Side chains at an antibody interface with a phage tail protein

The starting design is an antibody Fv for which modelling finds no dependable way of sitting on its target, a phage tail protein from Acinetobacter. All structures and binding effects described here come from computation, and none has been measured at the bench.

The target, possibly a single domain of the protein, is: MIQIEGTLPVALKKLDGQTEIKSKKIVMRQMTAIEYLQRQAAIKEGQFIAIADLAIMTRLIDADGNEHEITYDMLGHSSRANLDYLSDKRVELDAKEAAESSELEPK

The starting design is: VH: QVQLVQSGAEVKKPGASVKVSCKASGYTFTSFSINWMRQAPGQGLEWMGWIYPNDGLITYADKFQGRVTFTLDTSISTAYMELSRLRSDDTAVYYCARDSWLWYVDILEYWGQGTLVTVSS VL: DVVMTQSPLSLPVTLGQPASISCRSSQSLLYGNGEYLLHWYLQKPGQSPQLLIYLASNRASGVPDRFSGSGSGTDFTLKISRVEAEDVGVYYCMQVIQLPFTFGQGTKLEIK

Predicted starting complex, target first:
């Protein structure tokens, strides 16, 4: 699966039980068909589709290299710098996918 | 230059509330969490929790859950800690501290000067 | 909660002599990247705590090289190779592996 890595301008924090996960490291992948359908089914009135898409497409990478879910609320409360960064990364991911499709069969 | 300047000393009666301010300067306020600690006279340090402006996440130590509230006013780069239903054993110096630039771990690198709160009847 | 136990609690030292402070945690402070999530602070008389050592062994900016930190797992040590008058105060270790973050009881260093 095509992916792109990045480093957020501002760290995200989340809790896993009593463990704090703080990171700037992310990986972004295109939504799978199931993820796309789940996003369509789960979007709530008043939510922004762009933020919902970025949350589904992006995983937070801890210092061990483990991936963690980024929620809508994590991004919705985060700084504009993070949203702008992730939006730019989505454009890069789309461009990478398009370039690889011109050289290879669709997957 | 990073600075955290706290509000002045307060004297309170049992049952009252206190709100301590922590005004930050010298950095992007929303990019770092603010931790709150206290230290009773002649005693050690106790962590009360943190608030992270970037994602709105707040964590309170269980001991203070239900009595403490952390808030922010990002327009003036100020964090607040409010402690309600004060008791005499809440007499302490209260500190704010900013976490570090490290992307994976909290380090309390910069501390405010402390705010003495005295609770007496 | 992770319990942090310091020893000694009181440490009278002759100027120019070495000093050593122990900190023991009730569970491993090892983070998956191989680092230990333990910090050391000095609170000089009448002052706020100041960071001395982070991640067990790294000196904070402006901290003299006579201060060093070491240890692994649950056992950590802060050493001062030659104590100076300005080193007087209370030393605290702090763990950040698990919420709530917790401090040791403190070690009061005094010149005798």
């Amino acid at each position: 699966m095509i992916q792109i890595e990045g480093t957020l301008p501002v760290a995200l924090k989340k809790l896993d039980g009593q463990t704090e996960i703080k990171s700037k490291k992310i990986v972004m992948r295109q939504m799978t068909a199931i993820e796309y359908l789940q996003r369509q089914a789960a979007i709530k009135e008043g939510q922004f589709i762009a933020i919902a898409d970025l949350a589904i497409m992006t995983r937070l990478i801890d210092a061990d290299g483990n991936e963690h879910e980024i929620t809508y609320d994590m991004l919705g409360h985060s700084s504009r710098a993070n949203l702008d960064y992730l939006s730019d990364k989505r454009v890069e991911l789309d461009a990478k996918e398009a370039a690889e499709s011109s050289e290879l069969e669709p997957k | 230059q990073v600075q955290l300047v706290q509000s002045g000393a307060e004297v309170k009666k049992p049952g009252a509330s206190v709100k301590v301010s922590c005004k930050a300067s010298g950095y992007t306020f929303t990019s770092f969490s603010i931790n709150w600690m206290r230290q009773a006279p002649g005693q050690g340090l106790e962590w009360m929790g943190w608030i992270y402006p970037n994602d709105g996440l707040i964590t309170y130590a269980d001991k203070f859950q239900g009595r403490v509230t952390f808030t922010l006013d990002t327009s003036i780069s100020t964090a607040y800690m409010e402690l309600s239903r004060l008791r005499s054993d809440d007499t302490a110096v209260y500190y704010c501290a900013r976490d570090s630039w490290l992307w994976y771990v909290d380090i309390l690198e910069y501390w405010g000067q402390g705010t003495l709160v005295t609770v007496s009847s | 909660d992770v319990v942090m136990t310091q020893s000694p609690l009181s440490l009278p030292v002759t100027l120019g002599q070495p000093a050593s402070i122990s900190c023991r945690s009730s569970q491993s402070l090892l983070y998956g990247n191989g680092e230990y999530l333990l910090h050391w602070y000095l609170q000089k008389p009448g002052q706020s705590p100041q960071l001395l050592i982070y991640l067990a062994s790294n000196r904070a900016s402006g901290v003299p090289d006579r201060f060093s930190g070491s240890g692994s797992g649950t056992d950590f040590t802060l050493k001062i190779s030659r104590v100076e008058a300005e080193d007087v105060g209370v030393y605290y270790c702090m763990q950040v592996i698990q919420l709530p973050f917790t401090f040791g009881q403190g070690t009061k260093l005094e010149i005798k």

Antibody residues are marked HC for the heavy chain or LC for the light chain, and numbering runs sequentially along each chain. Each round is compared with the working design, the best variant up to that point.

Round 1 changes HC threonine 30 to isoleucine in CDR-H1 and HC tryptophan 50 to asparagine in CDR-H2, and the pair underperforms in silico. Neither this variant nor the start can be placed reliably on the target, so contacts cannot explain the result. Both mutations are dropped.

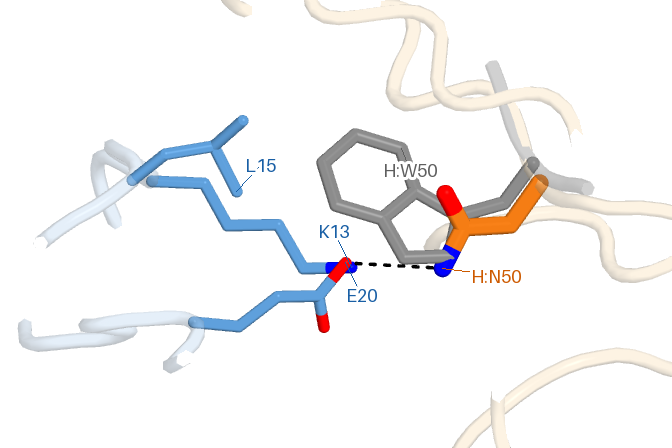
HC tryptophan 50 to asparagine, with the old side chain in gray, the new one in orange, and target Lys13, Leu15 and Glu20 in blue. In every panel, a dashed line is a polar contact in that particular model; the text counts only contacts that most of the models share.

Round 2 changes HC leucine 102 to aspartate in CDR-H3, which is predicted to strengthen binding. The antibody now takes up a definite position, with the backbone of HC Asp102 hydrogen bonded to target Lys22. Since that bond uses the main chain, the benefit may be indirect, perhaps from replacing an exposed hydrophobic group with a polar one. This variant becomes the working design.

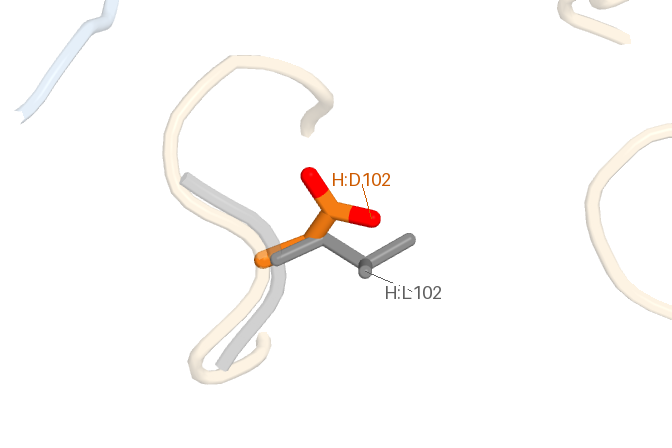
HC leucine 102 to aspartate, with no target residue near enough to draw.

In round 3, HC tryptophan 103 to aspartate, also in CDR-H3, brings a predicted gain. The tryptophan rests against target Lys24 and Lys25 and shares a main-chain hydrogen bond with target Ser23, whereas the aspartate only grazes this stretch. Hydrogen bonds appear elsewhere, however, joining HC Asp55 to the backbone of target Lys13, the HC Ser100 backbone to target Lys22, and the LC Leu99 backbone to target Gln18. A small acidic residue may suit these lysine-rich surroundings and let other parts of the antibody settle. The mutation is kept.

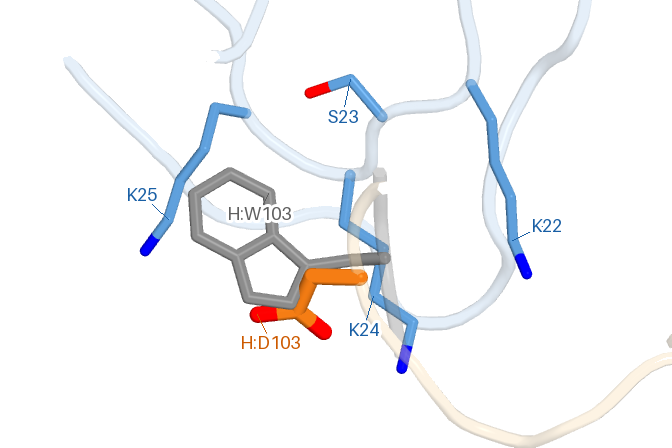
HC tryptophan 103 to aspartate beside target Lys22, Ser23, Lys24 and Lys25.

Round 4 combines HC serine 31 to tyrosine in CDR-H1 with HC tryptophan 101 to aspartate in CDR-H3, and predicted affinity is much higher. HC Tyr31 lies against target Val10, as the serine does. HC Asp101 forms a salt bridge with target Lys24, which the tryptophan hardly reaches. HC Asp103 gains packing and a main-chain hydrogen bond with the same lysine. In CDR-H2, HC Asp55 meets target His77, while hydrogen bonds to the backbones of target Ala11, Lys13 and Ser78 are lost. Charge pairing is a plausible source of the gain, but neither mutation is tested alone. Both enter the working design.

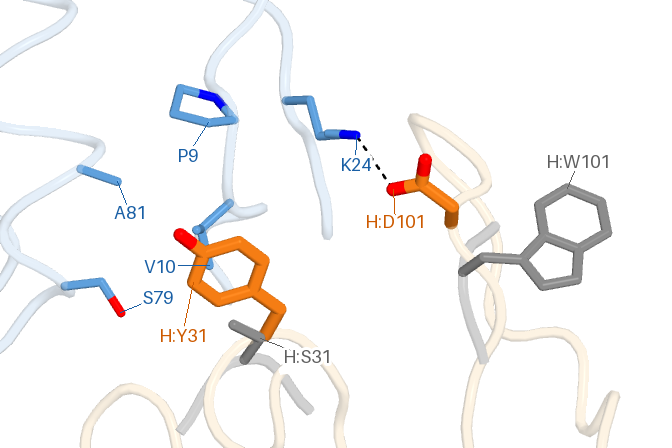
HC serine 31 to tyrosine and HC tryptophan 101 to aspartate, with target Pro9, Val10, Lys24, Ser79 and Ala81.

Round 5 changes HC asparagine 54 to aspartate and HC aspartate 55 to threonine, leaving predicted affinity about level. HC Asp54 preserves much of the asparagine's contact with target Val10, Ser78 and Ser79, as their similar shapes would suggest. HC Thr55 leans on target Leu12 instead of His77, and HC Asp103 stops packing against target Lys25. CDR-H2 seems to accept either pair of polar residues, and the working design stays as it is.

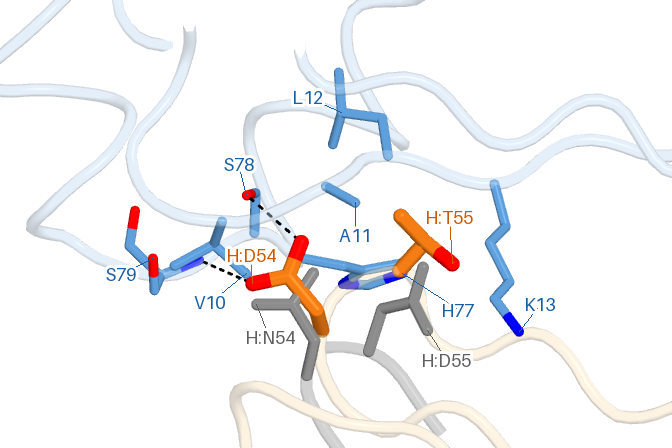
HC asparagine 54 to aspartate and HC aspartate 55 to threonine, with target Val10 through Lys13 and His77 through Ser79.

Round 6, HC valine 105 to serine in CDR-H3, is far inferior by the score. The valine's backbone hydrogen bonds to target Lys22, while the serine instead touches and hydrogen bonds to target Glu20. HC Asp103 loses its main-chain bond with target Lys24 and its packing against Lys25, and HC Asn54 loses a hydrogen bond to target Ser78. The branched, hydrophobic valine may support a loop shape that is worth more than the new polar contact. Valine stays.

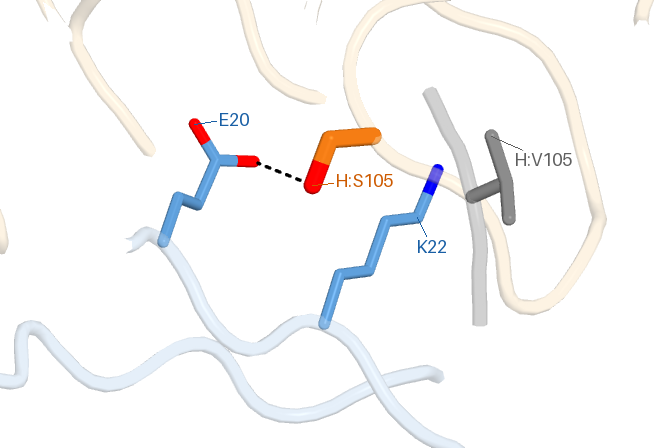
HC valine 105 to serine near target Glu20 and Lys22.

Round 7 takes HC aspartate 102 to asparagine, with essentially no change in silico. The backbone bond to target Lys22 survives, although HC Asp103 no longer rests against target Lys24 and Lys25. Because a neutral amide serves about as well, the advantage over leucine probably lies in polarity or backbone preference more than in charge. The working design keeps aspartate.

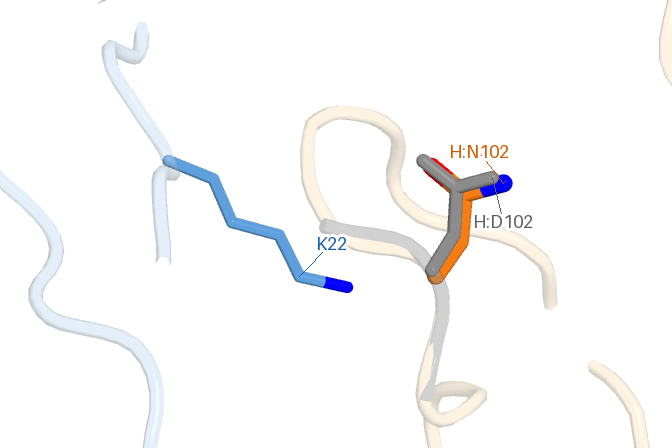
HC aspartate 102 to asparagine with target Lys22.

Round 8 pairs HC serine 33 to arginine in CDR-H1 with HC tyrosine 104 to phenylalanine in CDR-H3, for a large predicted loss. In the working design, the serine hydrogen bonds to target Lys13 and the tyrosine nestles among target Ser23, Lys25, Asp62 and Ala63. The variant has no trustworthy placement. Arginine could crowd and repel target Lys13, and the missing tyrosine hydroxyl could also matter, but the effects cannot be separated. Neither mutation is kept.

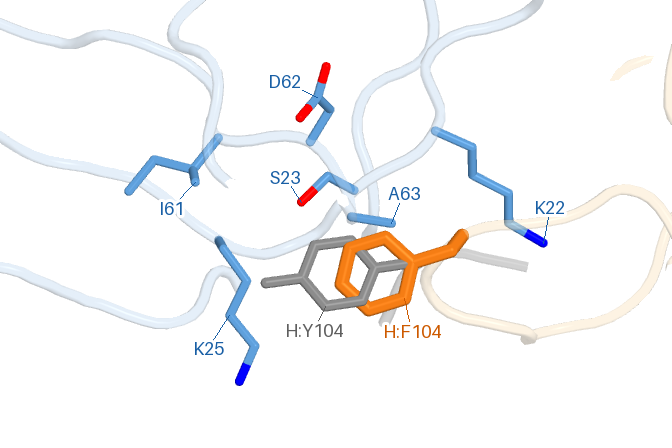
HC tyrosine 104 to phenylalanine among target Lys22, Ser23, Lys25, Ile61, Asp62 and Ala63.

In round 9, HC isoleucine 58 to threonine in CDR-H2 is about even by the score. Either side chain merely brushes target Leu15, which suggests that this position contributes little. HC Asp103 loses its packing against target Lys25 at no evident cost. Isoleucine remains.

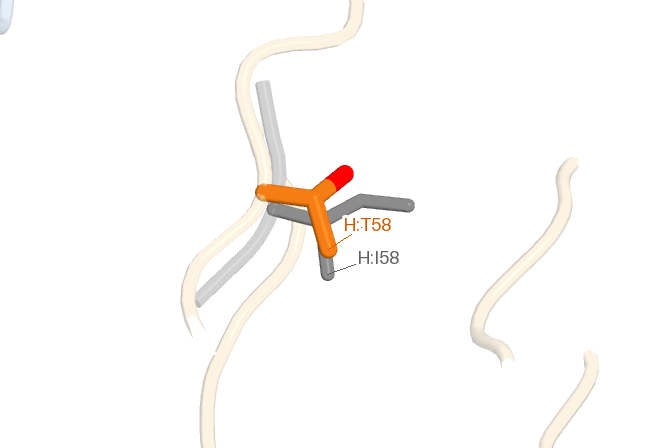
HC isoleucine 58 to threonine, with no target residue within drawing range.

Round 10 changes HC tyrosine 104 to arginine and is predicted to weaken binding greatly. Of the tyrosine's partners, the arginine retains only target Ala63. CDR-H2 regains hydrogen bonds to the target backbone, but contacts from HC Asp55, HC Asp103 and LC Leu99 are lost. A flexible, positive side chain is probably a poor substitute for a flat ring beside target Lys25, even with target Asp62 nearby. The tyrosine is retained.

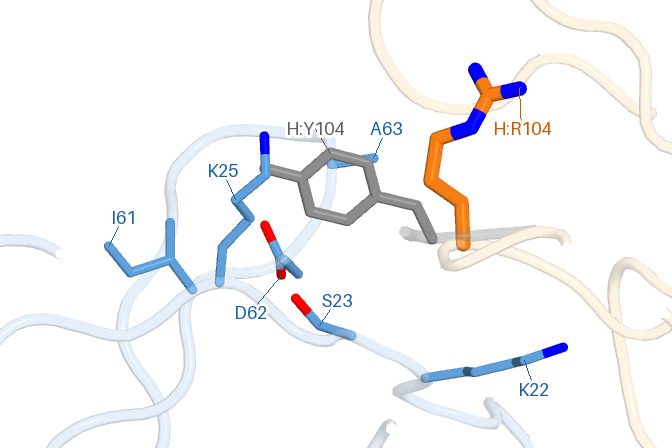
HC tyrosine 104 to arginine among target Lys22, Ser23, Lys25, Ile61, Asp62 and Ala63.

With HC aspartate 99 to arginine in round 11, predicted affinity is much lower. This CDR-H3 aspartate forms salt bridges with target Lys13 and Lys22, and with arginine the model finds no reliable arrangement for the complex. Reversing the charge likely turns attraction into repulsion while adding bulk. The mutation is discarded.

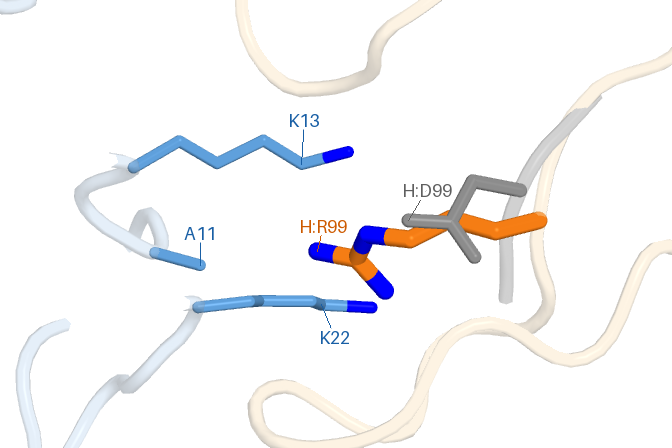
HC aspartate 99 to arginine, laid onto the earlier design's pose, with target Ala11, Lys13 and Lys22.

Round 12 changes LC glycine 32 to isoleucine in CDR-L1 and LC phenylalanine 101 to asparagine in CDR-L3, and it underperforms sharply in silico. The isoleucine presses against target Ala63 and Asp64 but lacks the glycine's backbone hydrogen bond to the latter. The asparagine gives up the phenylalanine's faint contact with target Glu20. CDR-H2 contacts rearrange, and HC Asp103 loses its hold on target Lys24. Glycine's backbone freedom or the ring's support within the antibody might matter, though this round cannot say which. Both mutations are set aside.

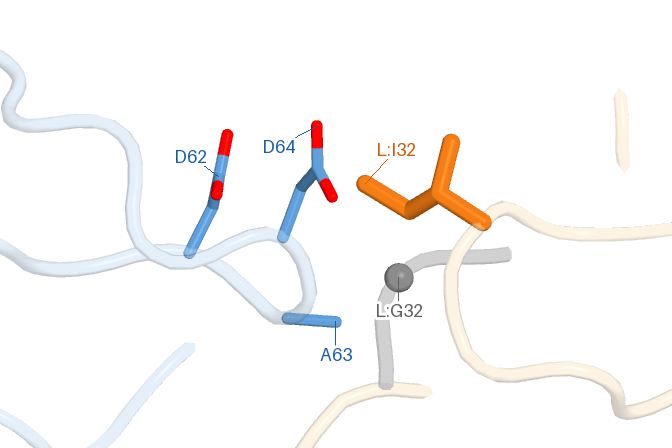
LC glycine 32 to isoleucine beside target Asp62, Ala63 and Asp64.

Round 13, LC asparagine 33 to tryptophan in CDR-L1, yields no clear predicted gain or loss. The asparagine shares a main-chain hydrogen bond with target Ala63, which the tryptophan only skims, and LC Leu99 loses a backbone bond to target Gln18. The contacts do not explain why this costs so little. The working design is unchanged.

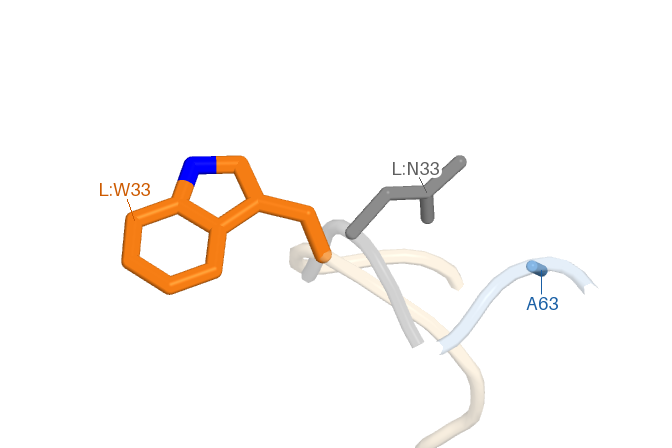
LC asparagine 33 to tryptophan next to target Ala63.

Round 14 changes LC leucine 99 to histidine in CDR-L3, and predicted binding is about the same. Both residues lie against target Gln18 and Glu20 and pair their backbone with that of the glutamine. Histidine adds a hydrogen bond to target Glu20 while giving up another to Gln18, possibly an even trade. Leucine stays.

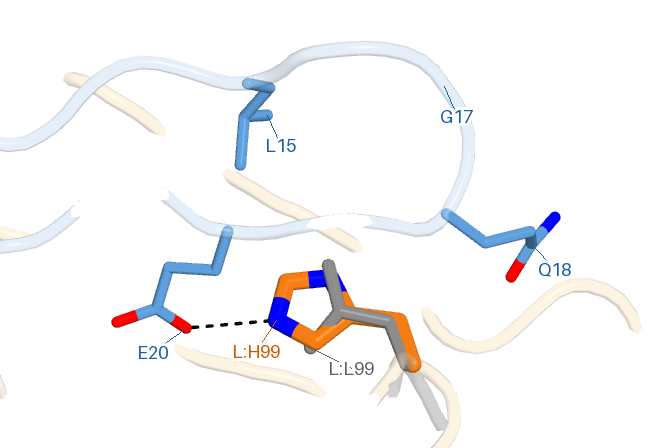
LC leucine 99 to histidine with target Leu15, Gly17, Gln18 and Glu20.

In round 15, HC valine 105 to alanine produces a large predicted loss. The backbone bond to target Lys22 gives way to a glancing contact, and HC Asn54 and HC Asp103 lose the same interactions as in the serine variant. Since polar and nonpolar replacements fare alike, valine's size and branching are probably what the loop needs. The mutation is not kept.

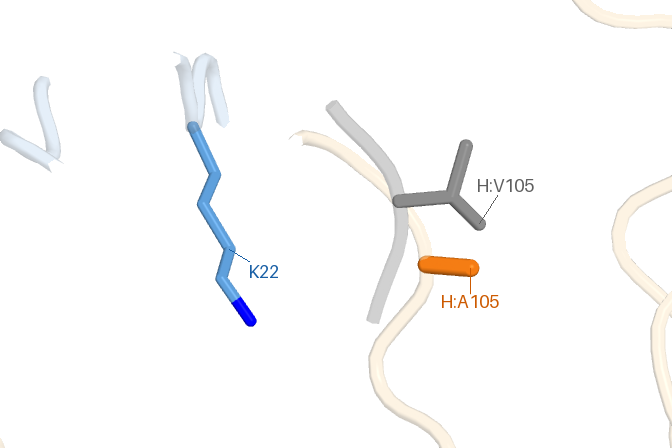
HC valine 105 to alanine near target Lys22.

The best design overall comes from round 4 and is far superior to the start by the score. It carries HC Tyr31, Asp101, Asp102 and Asp103, and its interface is modelled with confidence. Its sequence is: VH: QVQLVQSGAEVKKPGASVKVSCKASGYTFTYFSINWMRQAPGQGLEWMGWIYPNDGLITYADKFQGRVTFTLDTSISTAYMELSRLRSDDTAVYYCARDSDDDYVDILEYWGQGTLVTVSS VL: DVVMTQSPLSLPVTLGQPASISCRSSQSLLYGNGEYLLHWYLQKPGQSPQLLIYLASNRASGVPDRFSGSGSGTDFTLKISRVEAEDVGVYYCMQVIQLPFTFGQGTKLEIK

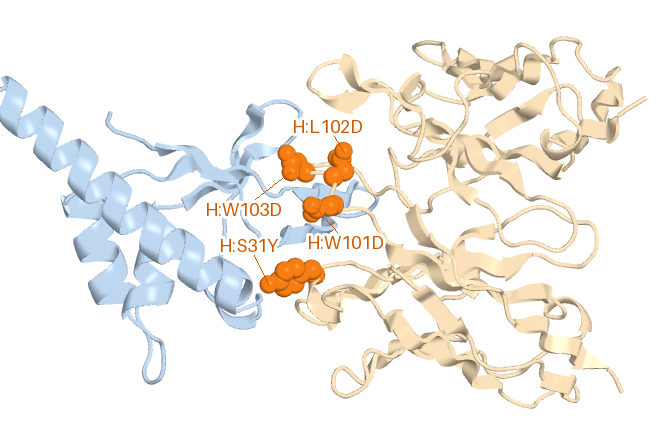
The whole final complex, with the target in pale blue, the antibody in pale orange, and side chains that differ from the start as orange spheres.

Against this target, the predictions favor an acidic CDR-H3 facing a run of lysines. HC Asp99 pairs with target Lys13 and Lys22, HC Asp101 with target Lys24, HC Asp103 with target Lys25, and HC Asp106 with target Lys13, despite lying near the like charge of target Glu20. HC position 102 accepts aspartate or asparagine. The loop also does best with the aromatic HC Tyr104 for packing and the branched HC Val105, probably for shape.

Around this core, the favored design keeps a small, polar HC Ser33 at target Lys13, with HC Trp50, Tyr52 and Leu57 packed around the same lysine. HC Tyr31 and Asn54 cover target Val10, LC Gly32 offers its backbone to target Asp64, and LC position 99 meets target Gln18 with either leucine or histidine. HC positions 54, 55 and 58 and LC position 33 tolerate the alternatives tried. The predictions argue against arginine at HC 99 or 104, a smaller residue at HC 105, and a bulky hydrophobic stretch at HC 101 to 103.